A phenylalanine juts from a helix of the uncharacterized 18.7 kDa protein in the ribosomal RNA operon of Thermofilum pendens, with a second aromatic ring one turn along and an aspartate one turn back. That helix and a nearby strand form the site for a 64-residue minibinder. All structures here are computed, and every statement about binding rests on a prediction for the interface rather than a measurement.

The target: MGEGREGYEILLDCFLKALPSEVVAGAVKRGSVVYFRVVHGKAVLMSRKIAVVGRVQGVVHGDKFTDIVLGDGNGTVTVRFWSEKKGLLEDKGLAEGSTAKVLGVLRESREGTVYVTPIAVQSVPDGYLEEFTARIREDRDFLATFIEKQRSTVDAEEAKPPIGRDFSEKR

The starting binder: MSEFRRLGYEFLIVALPYDIDNPEQAALVYRLLDDMDETAEDIERLALNEGKGNVLFVFPIRPL

Here is the predicted structure of the unmutated complex.
Amino acid sequence: MGEGREGYEILLDCFLKALPSEVVAGAVKRGSVVYFRVVHGKAVLMSRKIAVVGRVQGVVHGDKFTDIVLGDGNGTVTVRFWSEKKGLLEDKGLAEGSTAKVLGVLRESREGTVYVTPIAVQSVPDGYLEEFTARIREDRDFLATFIEKQRSTVDAEEAKPPIGRDFSEKR
Amino acid sequence: MSEFRRLGYEFLIVALPYDIDNPEQAALVYRLLDDMDETAEDIERLALNEGKGNVLFVFPIRPL
Repeated sequence: MGEGREGYEILLDCFLKALPSEVVAGAVKRGSVVYFRVVHGKAVLMSRKIAVVGRVQGVVHGDKFTDIVLGDGNGTVTVRFWSEKKGLLEDKGLAEGSTAKVLGVLRESREGTVYVTPIAVQSVPDGYLEEFTARIREDRDFLATFIEKQRSTVDAEEAKPPIGRDFSEKR
Repeated sequence: MSEFRRLGYEFLIVALPYDIDNPEQAALVYRLLDDMDETAEDIERLALNEGKGNVLFVFPIRPL
């Protein structure tokens, strides 16, 4: 009965948790915006905001930005701190070998390289990466299950949503 | 907004009950807003305006 049910792709407003190795592979463009996109069962979850935890594998200081490379043993992602964001690094004690949690948005460089623009960053205990990895699955299970339940209810009938509603406006 | 229509998205509207004295309802709403600049005041105001306090979420969604 549910075997013929099609999957869906949904754009969320929350920070989707991800491992460094997933971020670049899941980066997609929709219009001019870069999203993190991940398949979880029949659901495809997307958000322009991500939460990522990884081990700092390198810190590269430049004139216009400082890059931190986060890794999880399977891959890496670059977090780019532009000049106005360099203050986020102060008092954090982040160095090669540290474990960091970063909240941010995806961007693409002129050369096509995907990186994270940080909103928040913190140093976390070394064991946090394993804990965070388990929470990734839990969150995706929650989101997929919740949305599938809501979708089934709404798809039963018509009631067209208002076209052109501005999602930048909040209530 | 018209860009989402061009890309084949429709909109899923989800109305969730919110009662400040019901921690399970609050936790659910918070999880869908996670780390947004939305304030508890905005959520509470929406709840009061809906009588029993519904919060509306609008998600772009499309079939694959």

At the start, the binder's second strand and tail pair through their backbone with target G7, E9 and L11. Its first strand lies against target F146 and Q150, while its second helix covers F142.

What does M1→Q do at the binder's N-terminus? The prediction is essentially unchanged, so the starting design stays. The methionine has no steady contact with the target, and the glutamine cannot be placed reliably.

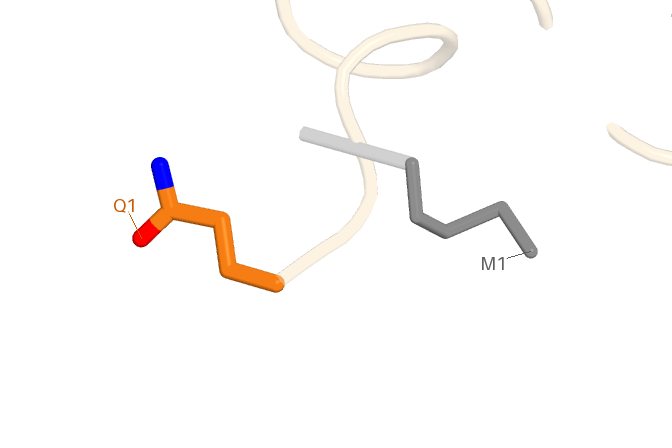
M1→Q, with the old binder laid onto the new pose, the old side chain gray and the new one orange; target residues, blue in close-ups, are too distant to draw. Throughout, dashed lines are the polar contacts of just the one model drawn; the text counts only contacts that most of the models share.

How does the binder fare with F11→P and D35→A together? This candidate comes out far ahead in the prediction and becomes the best design so far. Position 11, in the first strand, has no steady target contact either way. In the second helix, D35 rests on target F15, whereas A35, in a shifted pose, sits against target D139 and L143 and hydrogen bonds through its backbone to K17. Removing a negative charge plausibly lets the helix approach D139, though this pair alone cannot assign the credit.

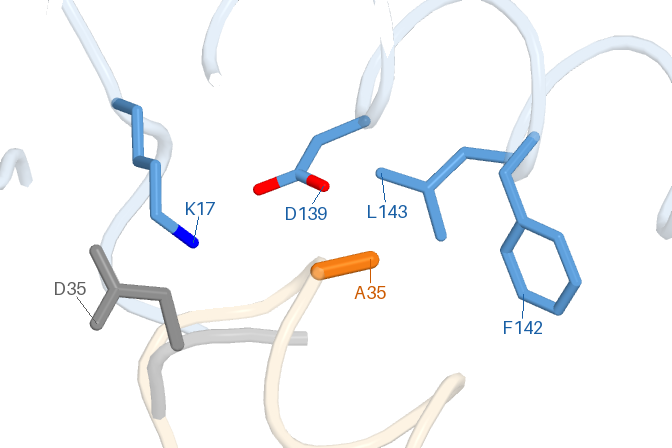
D35→A with target K17, D139, F142 and L143, the old binder laid onto the new pose.

What about L12→V in the first strand with L28→M in the second helix? The predicted effect is neutral, and neither is kept. The shorter valine holds on to target Q150 and R151 but loses V154, while methionine reaches target F146 as well as F142. The pose shifts, and the loss and gain may offset each other.

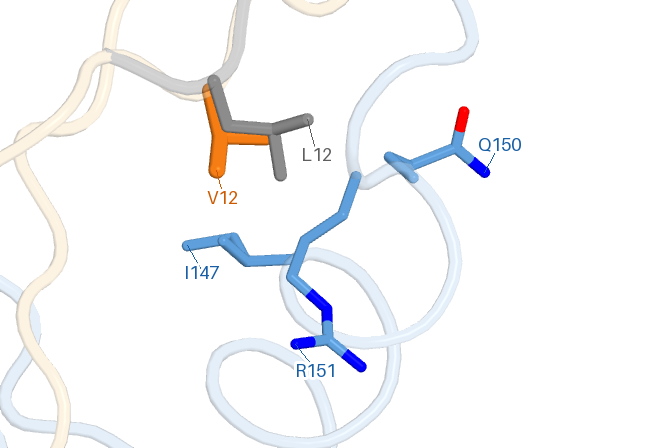
L12→V with target I147, Q150 and R151, the old binder superimposed on the new pose.

What happens when the second helix takes R31→Y and L32→H? The pair is predicted to diminish binding greatly and is dropped. Binder R31 forms a salt bridge with target D139 and leans on F142, while binder L32 covers F142 and F146. Neither replacement can be placed with confidence. Losing a charge pair and putting a polar ring on a greasy patch could each be costly.

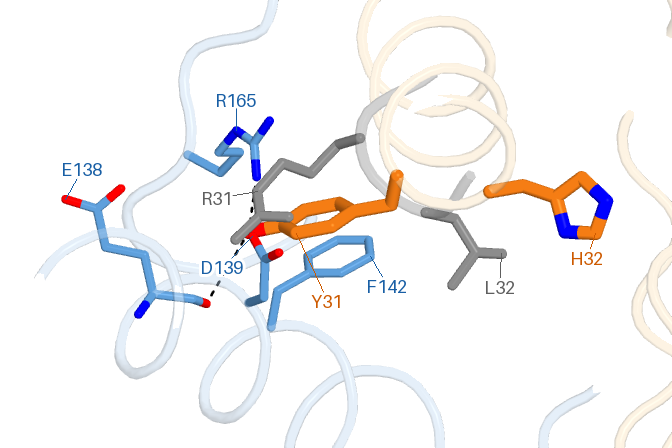
R31→Y and L32→H with target E138, D139, F142 and R165, the old binder laid onto the new pose.

Does D37→G, in the loop after that helix, make a difference? It slightly outperforms the best design so far in silico and is carried forward. The aspartate touches target K17 and A51 and pairs with K101, while glycine only grazes F15 and K17. Binder D34 gains a salt bridge with target K17, so a more flexible loop may help its neighbours settle.

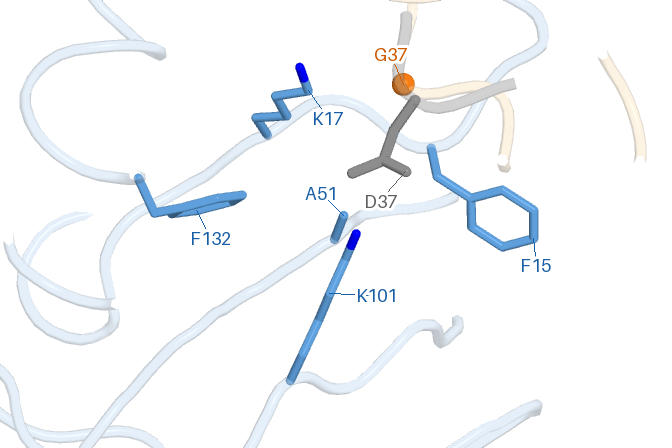
D37→G with target F15, K17, A51, K101 and F132.

How about trimming the first helix with F4→A? The candidate comes out level in the prediction and is set aside. Both side chains merely brush target L11, which suggests that the ring adds little.

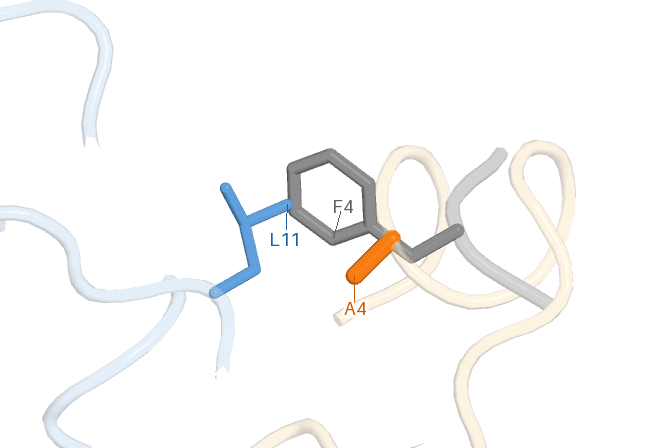
F4→A beside target L11.

What follows from D34→L and N54→D? Predicted binding holds steady, and neither is adopted. Leucine keeps the backbone hydrogen bond to target K17 and gives up salt bridges with K17 and R135, but it also removes a negative charge near target D139. In the second strand, D54 finds target K160. These changes may roughly cancel.

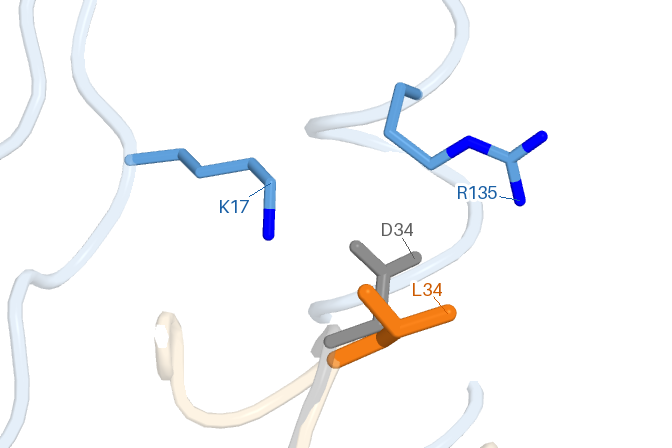
D34→L with target K17 and R135.

And if N54→D comes with A15→T in the first strand? The result is a tie in silico, so the best design so far stands. Position 15 trades contact with target F167 for a light touch on P162 and I163. Binder D54, unlike the asparagine, meets target I163 and the backbone of R165, with no evident net benefit.

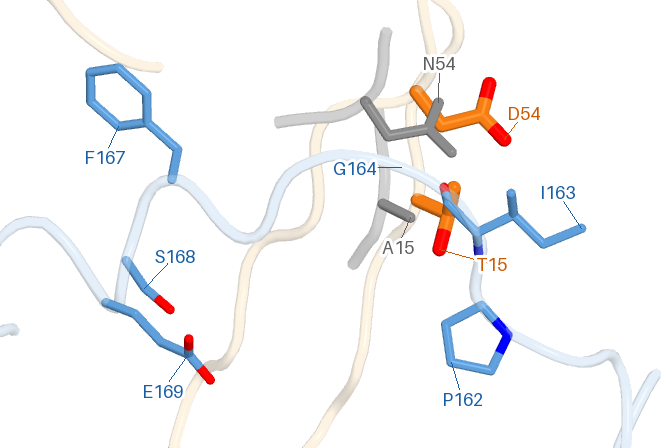
N54→D and A15→T with target P162, I163, G164, F167, S168 and E169.

Where does G37→E with N54→D land? About even in the prediction, and the pair is left behind. Glutamate goes well beyond glycine's glancing contacts, lying against target F15, K17 and A51 and forming salt bridges with K17 and K101. Binder D34 loses its own bridge to K17, however, and D54 has no steady partner.

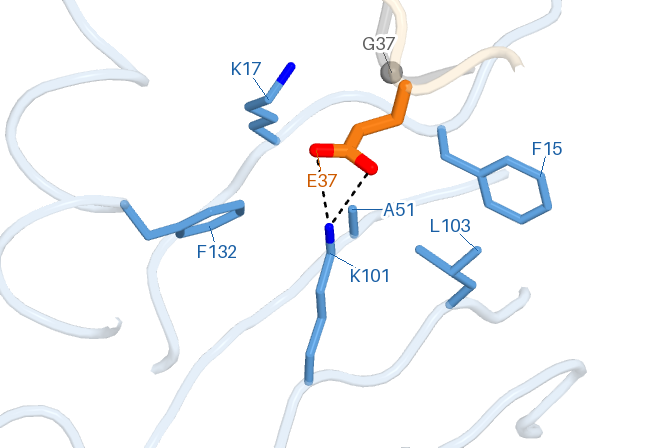
G37→E with target F15, K17, A51, K101, L103 and F132.

What is the effect of A35→R with L56→M? The predicted effect is negative, and both are discarded. Alanine nestles among target D139, F142 and L143. Arginine forms a salt bridge with D139 but loses L143, and the pose shifts, perhaps to accommodate its length. In the second strand, position 56 moves from target F167 to A159, P161 and D166, so either substitution could be responsible.

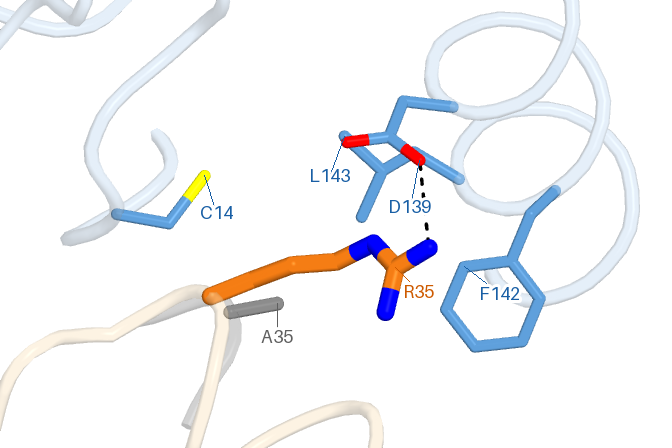
A35→R with target C14, D139, F142 and L143, the old binder overlaid on the new pose.

What if A35→D and G37→D restore both starting aspartates? This candidate falls far behind in the prediction, so A35 and G37 remain. Binder D35 puts a negative charge beside target D139 in place of alanine's snug contacts. In the shifted pose, binder D37 pairs with target K49 and bonds to the backbone of D13, but also sits near that residue's negative charge. Repulsion is a likely contributor. Since P11 is still present, the proline is evidently not enough to protect against this loss.

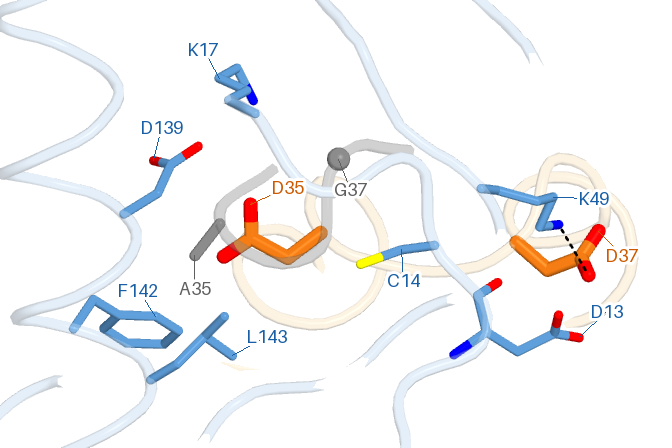
A35→D and G37→D with target D13, C14, K17, K49, D139, F142 and L143.

How do Y9→F and L56→R play out? Together they are predicted to boost binding slightly, and both join the best design so far. In the loop before the first strand, Y9 touches target E9 and L11 and hydrogen bonds to E9 and R30. Phenylalanine gives up those bonds but adds contact with target I10 and M46. Binder R56 loses leucine's contact with target F167 and finds no steady replacement. Broader nonpolar packing at position 9 is a reasonable explanation, though neither substitution is tested alone.

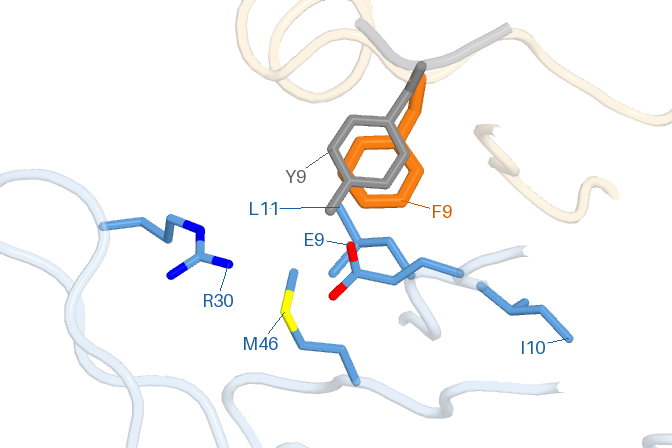
Y9→F with target E9, I10, L11, R30 and M46.

What does G37→E do alongside A40→S in the third helix? The prediction hardly moves, and neither is retained. Glutamate again reaches target K17 and K101 with salt bridges that glycine cannot make, again without a net gain. Position 40 has no lasting target contact in either form.

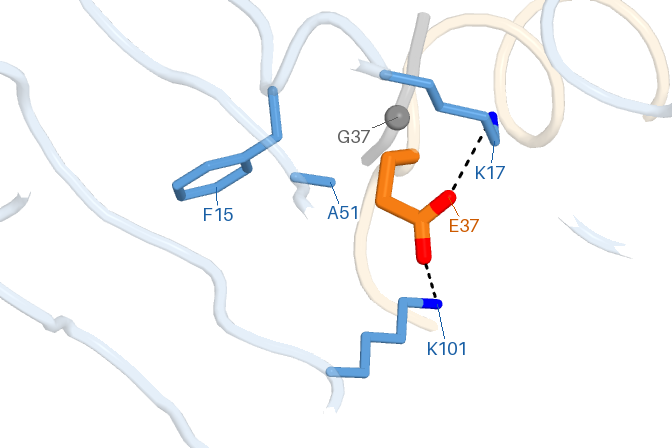
G37→E with target F15, K17, A51 and K101.

How does the interface respond to A35→H and P60→Y? The candidate underperforms by a wide margin in silico and is not kept. Histidine touches target D139, F142 and L143, just as alanine does, but the pose shifts, possibly because of its bulk. In the second strand, tyrosine preserves the backbone hydrogen bond with target L11 while losing proline's packing against it. Either change could carry the cost.

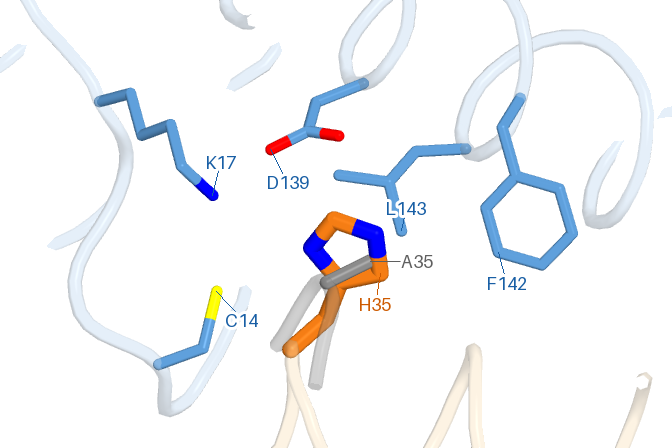
A35→H with target C14, K17, D139, F142 and L143, the old binder laid onto the new pose.

What about G37→D on its own? It is predicted to diminish binding, so glycine stays. Aspartate rests against target K17 and regains the salt bridge with K101, contacts that do not explain the decline. Because glutamate is tolerated here, charge alone is an unlikely cause, and the shorter acid may simply suit the loop's geometry less well.

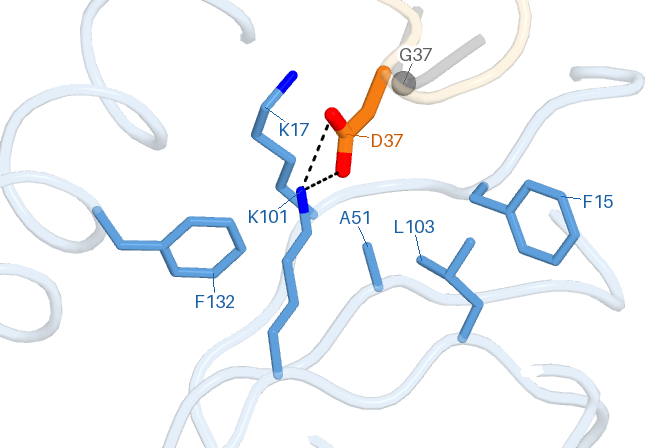
G37→D with target F15, K17, A51, K101, L103 and F132.

Does adding a hydroxyl through A35→S matter? The predicted effect is negligible, and alanine is retained. Serine keeps the contacts with target D139 and L143, though not F142, consistent with a spot that suits small, uncharged side chains.

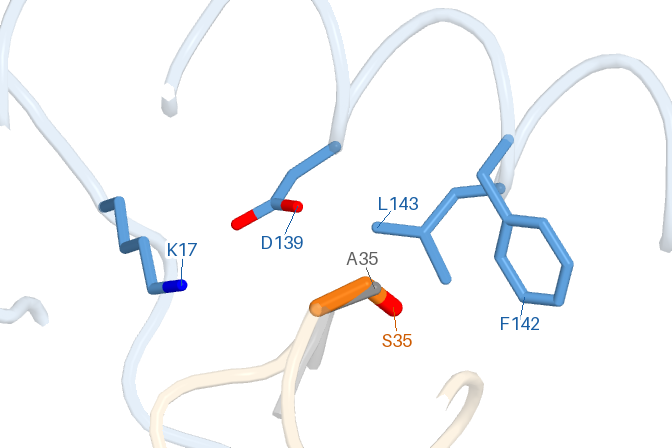
A35→S with target K17, D139, F142 and L143.

The best design overall carries Y9→F, F11→P, D35→A, D37→G and L56→R. It comes out far ahead of the start in the prediction, and its interface is modelled with moderate confidence.

Its sequence: MSEFRRLGFEPLIVALPYDIDNPEQAALVYRLLDAMGETAEDIERLALNEGKGNVRFVFPIRPL

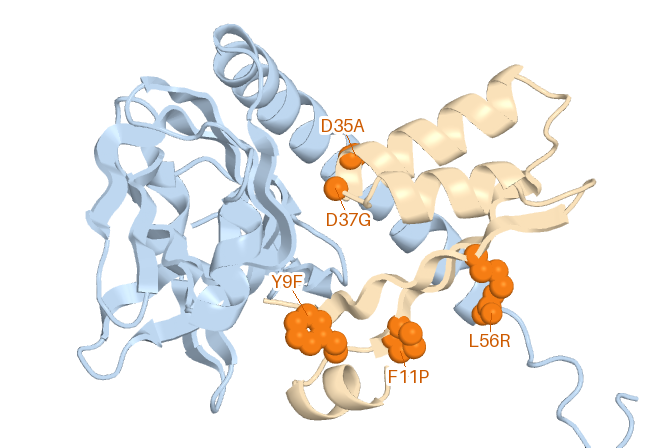
The whole final complex, with the target pale blue, the binder pale orange and the side chains that differ from the start as orange spheres.

The predictions favor a binder that holds both the target's strand and its helix. Binder P60, R62 and L64 make backbone hydrogen bonds with target L11, E9 and G7, flanked by the binder's nonpolar F9, F59 and I61. Hydrophobic side chains at binder positions 12, 14, 16, 28 and 32 cover the helical face running from target F142 to V154, and binder R31 supplies a positive charge for target D139. Several of these positions are never varied, so their roles rest on modelled contacts alone.

At binder position 35, the predictions favor something small and uncharged, alanine or serine, and at 37 they favor glycine, with glutamate tolerated. Aspartate at 37 is best avoided. On the evidence of paired substitutions, so are acidic or bulky side chains at 35, tyrosine at 60, and replacing R31 and L32 together. Extra salt bridges at the margins bring no dependable predicted gain, and a close fit around target D139, F142 and L143 appears to matter more.